# Fitting a minibinder to ribonuclease VapC

The surface this binder covers on VapC, a bacterial ribonuclease, is made mostly of helices and their adjoining loops, with hydrophobic side chains lying among charged ones. The binder is a helical miniprotein of 63 residues.

Target sequence: MGRAIVYLIDTNIIIYYLEGEQAAVSFLRSHRGKLAISPITWMETLSYSFSADEEHVVRTFLKEFRLIEISSFVMELSVEIRRKKKMKLPDAIIAASAVHHDLILVTRNIKDFNGTALKTLDPFAAS

Starting binder: QEFSEEEEEELAEKFAKKLKKSGLDEDELFLFSVFLRVARKGPKNPRIRRLVLRFMKFFLTEQ

A model of the two together, with the target as the first chain:
């Protein structure tokens, strides 16, 4: 039913999924087709040490996510976010991507993004 | 244990049925081929086995 991209998935959620953590596994499976990642998340995920077969399987999985390009608009917003809040550049790019594209950032680090216009969701938080 | 032997058989059977009916796309074929080589018959590698089964289940979920 969901045909529009809704969720931007941060790197730690992908890693929890790859480790089999139930909250991450259930969330990503139930929202298949609505998921995006930043090139930051793509690069960070594939920077982990995998065997050749593992890497290929992970690359296949990542193809299920919409890759959100880091446009000039996202770059400019990243700069603005960093000026207002002490934040590492990768996090600022991910936050800017979510804000610019009106996506919900799925992360466990909700506090790191306080004071931004960012919508966040922690799939490990009790409902 | 994320997947019982029964669940593994169910996932493999669903992929085999899909192959028979409509075919598998390139990604599904790759996952199934890895399952047959390493998750079922090859040396036991618990990490790749878990990843493959988890992804097979993900790919069977419609949204």

Every structure and binding effect described here is computed, and none is measured. Each round makes replacements in the incumbent, the best binder so far, and is judged against it.

## Round 1: Arg47→Glu

Q: Arg47, in binder helix 3, forms a salt bridge with target Glu54, rests on Phe50 and hydrogen-bonds to the Ser49 backbone. Hypothetically, would Arg47→Glu make binding worse or better?

A: Worse, by prediction, and no reliable bound arrangement emerges. A likely reason is that glutamate faces target Glu54 with a like charge.

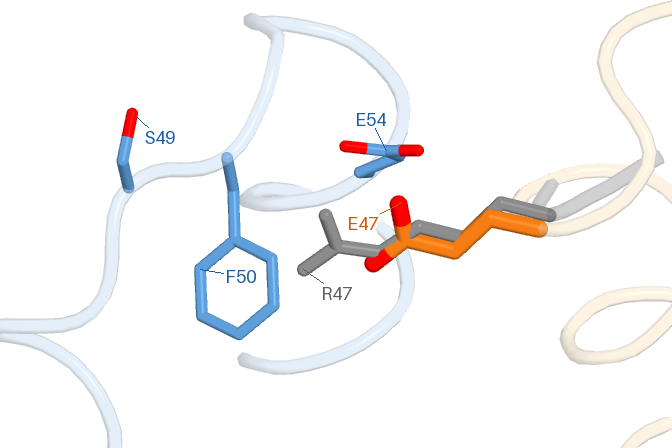
Arg47→Glu overlaid on the incumbent's pose, with the old side chain gray, the new one orange, and target Ser49, Phe50 and Glu54 blue. In every panel, a dashed line is a polar contact in that particular model; only those that persist from model to model count as bonds in the text.

## Round 2: Lys57→Met

Q: Lys57, in binder helix 3, lies against target Arg29, although both are positive. What happens to affinity with Lys57→Met?

A: Predicted affinity falls, and the binder's placement becomes uncertain. Removing a repulsion sounds helpful, and the contacts do not explain the loss.

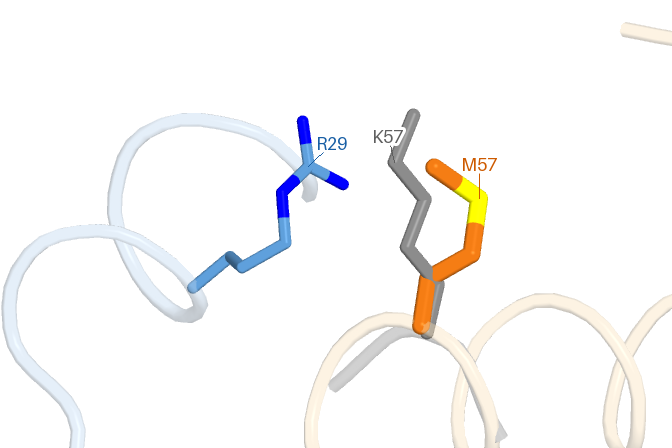
Lys57→Met overlaid on the incumbent's pose, beside target Arg29.

## Round 3: Arg47→Lys

Q: Arg47→Lys keeps a positive charge where the binder meets target Ser49, Phe50 and Glu54. Before I order it, does it hurt binding?

A: Yes, binding is predicted to suffer, with no dependable pose. Since lysine and glutamate both lose, arginine's reach and hydrogen bonding probably matter in this design, beyond its charge.

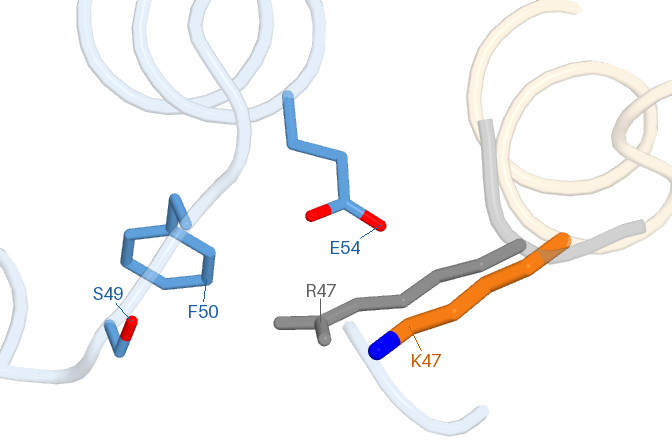
Arg47→Lys with target Ser49, Phe50 and Glu54.

## Round 4: Phe55→Val

Q: Phe55, in binder helix 3, touches target Tyr17, Leu18, Val57 and Phe61. Is Phe55→Val worth trying?

A: Probably, yes. A gain in binding is predicted, making this the incumbent. Valine keeps only target Val57 and Phe61, and binder Arg54 loses contacts with target Tyr17 and Val25. However, binder Leu31 now reaches target Thr60, and binder Leu51 meets target Val57. The smaller side chain may let its neighbours settle closer.

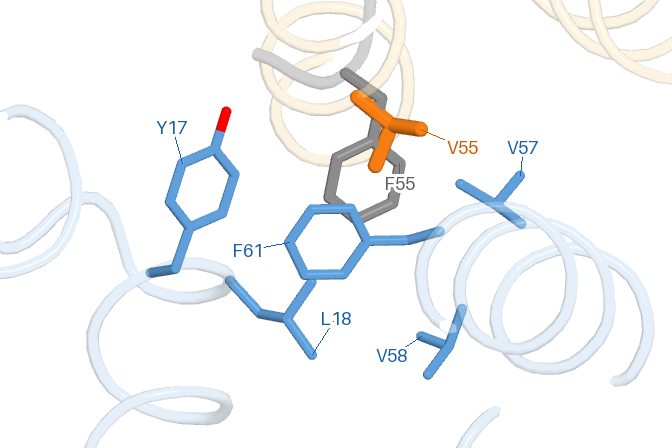
Phe55→Val with target Tyr17, Leu18, Val57, Val58 and Phe61.

## Round 5: Ile48→Phe

Q: Ile48, in binder helix 3, sits against target Asp53 and Glu54. Which way does affinity move with Ile48→Phe?

A: Upward, in the prediction, so Phe48 stays. The ring keeps those partners and adds target Val57. This extra hydrophobic coverage seems to outweigh binder Arg47 losing its hydrogen bond to target Ser49 and its packing against Glu54.

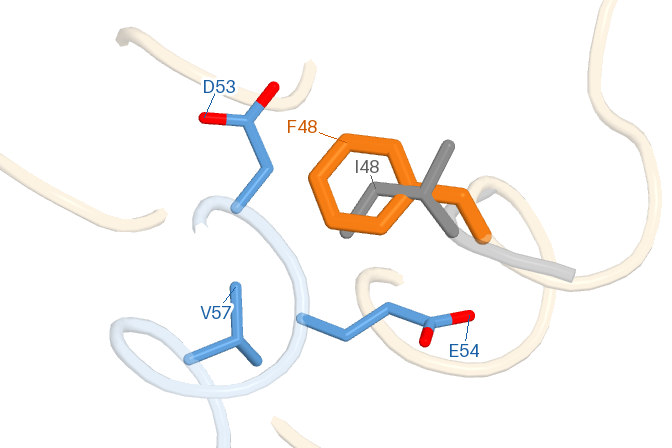
Ile48→Phe with target Asp53, Glu54 and Val57.

## Round 6: Gln1→Glu

Q: Gln1, at the binder's N-terminus, has no lasting target contact. Would Gln1→Glu make for a worse binder or a better one?

A: A better one, as modelled, and it is carried forward. Glu1 forms a salt bridge with target Arg29 and lies against Gly20, with a hydrogen bond between their backbones. The negative charge plausibly tethers a loose end.

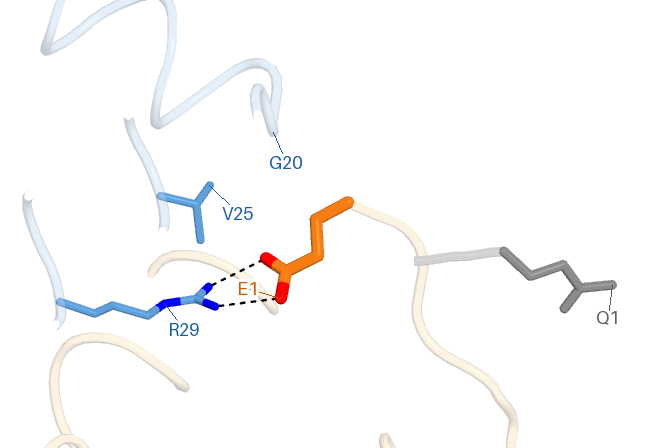
Gln1→Glu with target Gly20, Val25 and Arg29, the old binder overlaid on the new pose.

## Round 7: Leu29→Val + Val52→Ala + Phe59→Ile

Q: Leu29, in binder helix 2, has no regular target partner. In helix 3, Val52 grazes target Val57, while binder Phe59 touches target Thr60 and Glu64 and makes a backbone hydrogen bond to Arg32. What happens to affinity with Leu29→Val + Val52→Ala + Phe59→Ile?

A: Computed affinity falls, so the incumbent stands. Ile59 retains target Arg32 and Glu64, but binder positions 30, 31 and 59 all lose target Thr60. Thinner packing may be responsible, though no single replacement can be blamed.

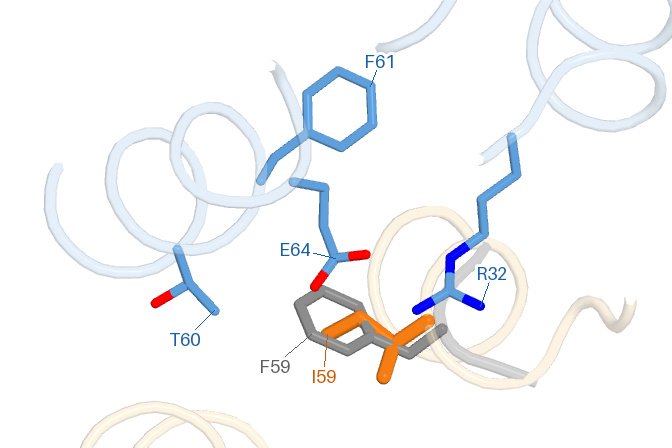
Phe59→Ile with target Arg32, Thr60, Phe61 and Glu64.

## Round 8: Glu28→Tyr + Phe59→Ile

Q: Glu28, in binder helix 2, lacks a stable contact, and binder Phe59 meets target Arg32, Thr60 and Glu64. Before Glu28→Tyr + Phe59→Ile goes on the order sheet, does it hurt binding?

A: No, it is predicted to help, and both replacements stay. Tyr28 hydrogen-bonds to target Glu64, and binder Asp27 to target His56. Ile59 makes the same contacts as in round 7. Trading an acid for a hydrogen-bond donor near target Glu64 makes chemical sense, but its effect is not isolated.

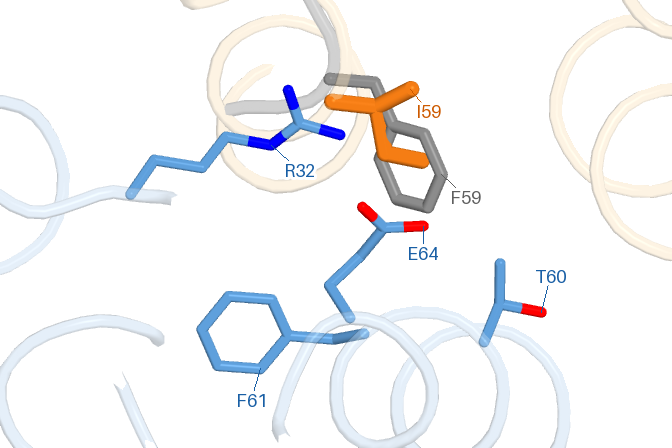
Phe59→Ile amid target Arg32, Thr60, Phe61 and Glu64.

## Round 9: Val34→Leu + Lys57→Met

Q: Val34, in binder helix 2, now has no consistent partner, and binder Lys57 still adjoins target Arg29. Is Val34→Leu + Lys57→Met worth it?

A: Probably not; binding is predicted to fall. Leu34 reaches target Asp53 and binder Met57 stays against target Arg29, but binder Glu1 loses its bonds to target Gly20 and Arg29. Releasing that tether may be the cost.

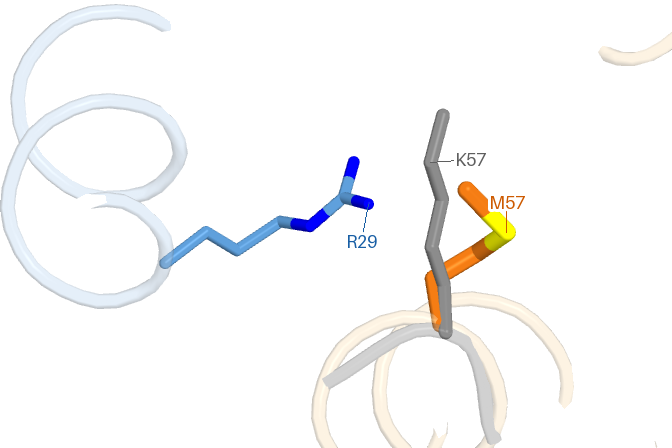
Lys57→Met beside target Arg29.

## Round 10: Val55→Leu

Q: Binder Val55 nestles against target Val57 and Phe61. In which direction does Val55→Leu move affinity?

A: Sharply downward, by prediction. Leucine adds target Thr60, while binder Asp27 loses target His56 and Thr60, and binder Glu1 loses its bond to target Gly20. Valine beats both leucine and phenylalanine, suggesting that this spot suits a compact side chain.

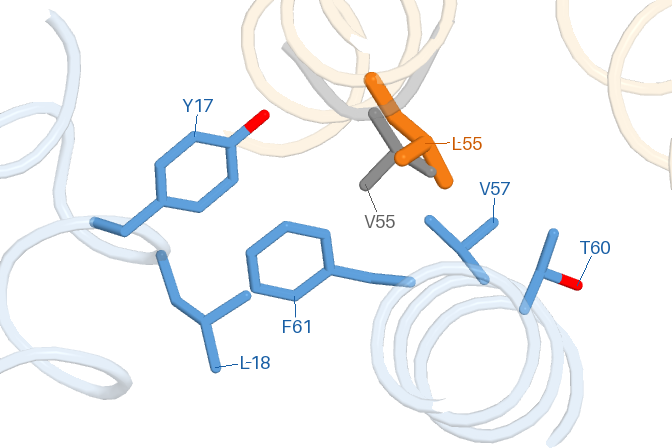
Val55→Leu with target Tyr17, Leu18, Val57, Thr60 and Phe61.

## Round 11: Lys14→Arg + Pro46→Leu + Glu62→Pro

Q: Binder Lys14 (helix 1), Pro46 (helix 3) and Glu62 (the tail) make no persistent target contacts. Would Lys14→Arg + Pro46→Leu + Glu62→Pro make binding worse or better?

A: Better, as computed, and all three join the incumbent. Of these, only Pro62 even brushes the target, at Arg32. Binder Leu31 regains target Thr60, and binder Gln63 meets target Gly33. The benefit may be indirect, perhaps a steadier helix or stiffer tail, but the contacts leave it unclear.

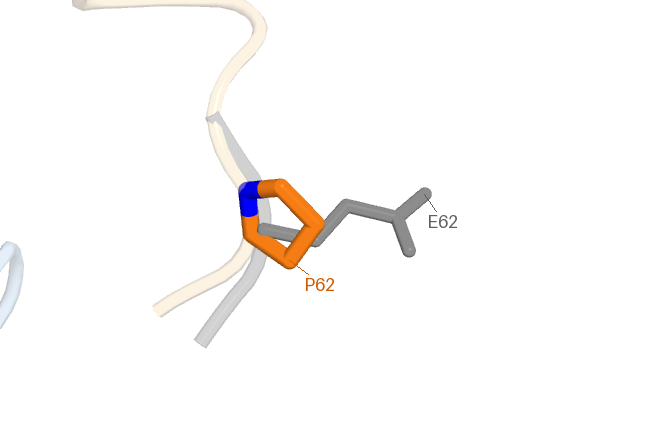
Glu62→Pro, with no target residue near enough to draw.

## Round 12: Arg37→Asp + Thr61→Tyr + Gln63→Leu

Q: Arg37, in binder helix 2, forms a salt bridge with target Asp53. In the binder's tail, Thr61 touches target Arg29 and Arg32, and Gln63 touches target Arg3, Arg32 and Gly33. What does Arg37→Asp + Thr61→Tyr + Gln63→Leu do to affinity?

A: Predicted affinity falls steeply. Asp37 loses the salt bridge, whereas Tyr61 keeps threonine's contacts and Leu63 still lies against target Arg3 and Arg32. Charge reversal near target Asp53 is a plausible cause, though the tail replacements may contribute.

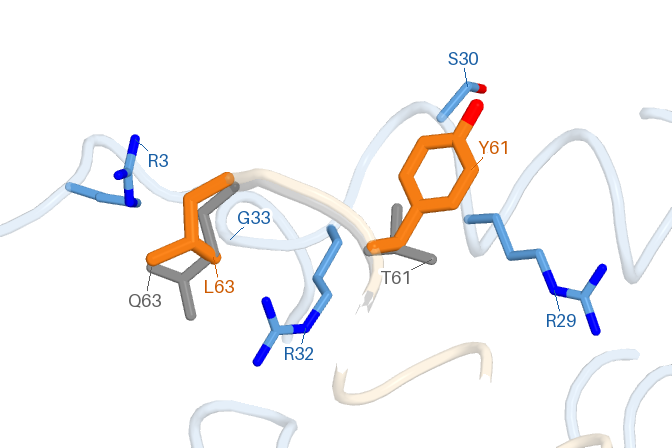
Thr61→Tyr + Gln63→Leu with target Arg3, Arg29, Ser30, Arg32 and Gly33.

## Round 13: Asp27→Glu + Arg47→Leu + Arg54→Met

Q: Asp27, in binder helix 2, engages target His56, Thr60 and Lys63. In binder helix 3, Arg47 no longer has a firm contact, while Arg54 meets target Tyr17, Leu18 and Gly20. Before I order Asp27→Glu + Arg47→Leu + Arg54→Met, does it hurt binding?

A: Yes, predicted binding suffers greatly. Glu27 keeps the salt bridge to target Lys63 but hydrogen-bonds to Thr60 instead of His56. Binder Met54 retains target Tyr17, losing Gly20 and the bond to the Leu18 backbone. Methionine's side chain cannot donate that bond, which may explain part of the drop.

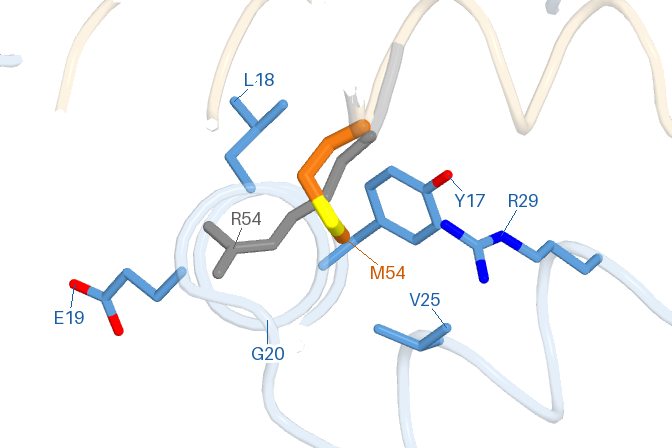
Arg54→Met with target Tyr17, Leu18, Glu19, Gly20, Val25 and Arg29.

## Round 14: Val34→Leu + Leu53→Ala

Q: Neither binder Val34 (helix 2) nor Leu53 (helix 3) stays in touch with the target. Is Val34→Leu + Leu53→Ala worthwhile?

A: Probably not; weaker binding is expected. Leu34 again reaches target Asp53, whose salt bridge with binder Arg37 disappears, as does binder Glu1's bond to target Gly20. Leucine may crowd the site, but it is never tried alone.

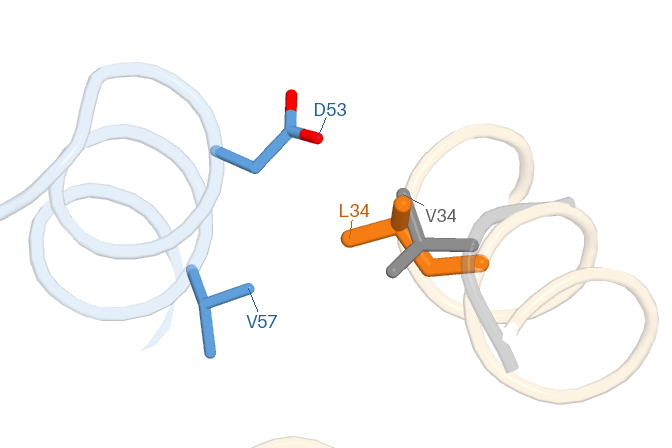
Val34→Leu with target Asp53 and Val57.

## Round 15: Phe58→Lys

Q: Phe58, in binder helix 3, sits among target Tyr17, Leu28, Arg29, Arg32, Leu35, Phe61 and Glu64. Where does affinity go with Phe58→Lys?

A: Far downward, in the prediction, with no trustworthy pose. Lysine would probably fill this largely hydrophobic pocket poorly while bringing positive charge near the target's arginines.

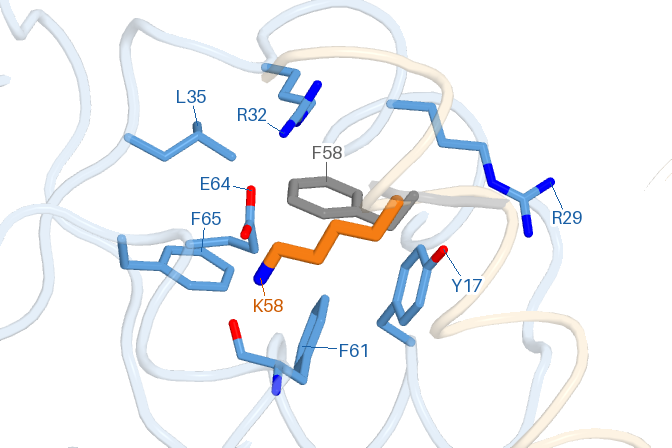
Phe58→Lys overlaid on the incumbent's pose, with target Tyr17, Arg29, Arg32, Leu35, Phe61, Glu64 and Phe65.

## Round 16: Val52→Tyr

Q: Val52, in binder helix 3, only skims target Val57. Hypothetically, would Val52→Tyr make binding worse or better?

A: Much worse, as modelled, and the binder cannot be placed with confidence. The bulky ring may clash with the target or disturb the binder's own helix packing.

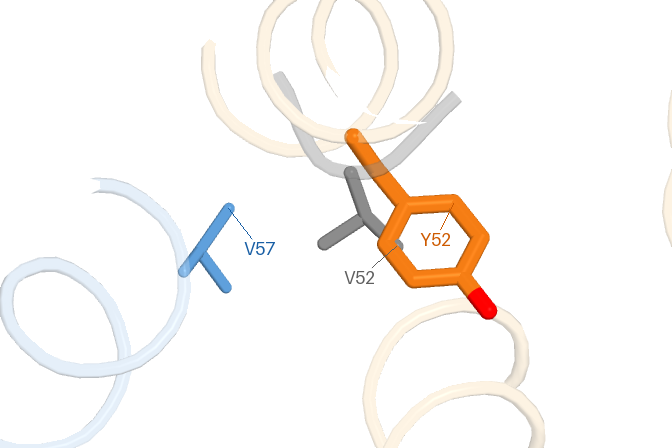
Val52→Tyr overlaid on the incumbent's pose, beside target Val57.

## What this target wants

The best design is the incumbent from round 11, carrying Gln1→Glu + Lys14→Arg + Glu28→Tyr + Pro46→Leu + Ile48→Phe + Phe55→Val + Phe59→Ile + Glu62→Pro. It is predicted to bind far better than the start, and its interface is modelled with confidence.

Final binder: EEFSEEEEEELAERFAKKLKKSGLDEDYLFLFSVFLRVARKGPKNLRFRRLVLRVMKFILTPQ

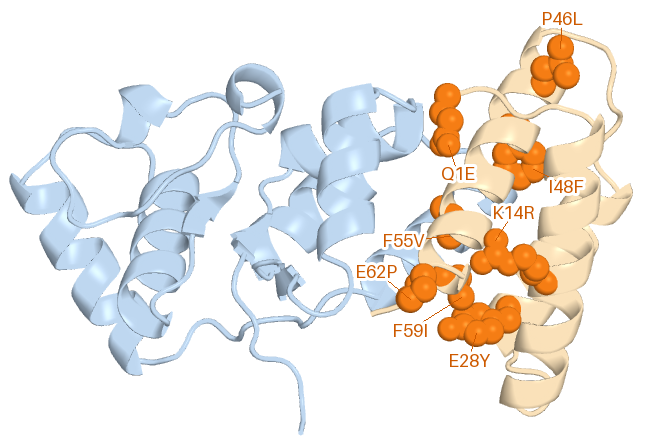
The final complex, with the target pale blue, the binder pale orange and side chains that differ from the start as orange spheres.

The predictions favor a hydrophobic face on binder helix 3, sized position by position. Aromatic Phe58 fills the pocket by target Tyr17, Leu28 and Phe61. Binder Phe48, Leu51 and compact Val55 gather around target Val57, joined by Leu31 from binder helix 2.

Around that core, the favored designs have complementary polar groups: Glu1 for target Arg29, Asp27 for target His56 and Lys63, Tyr28 for target Glu64, Arg37 for target Asp53, and Arg54 for the target's Leu18 backbone. Of these, only Glu1 is tested alone.

The predictions argue against lysine at binder position 58, leucine or phenylalanine at 55, tyrosine at 52 and methionine at 57, and, in the starting design, against glutamate or lysine at 47. They favor added bulk where it extends the packing while leaving the core and most of its polar rim in place.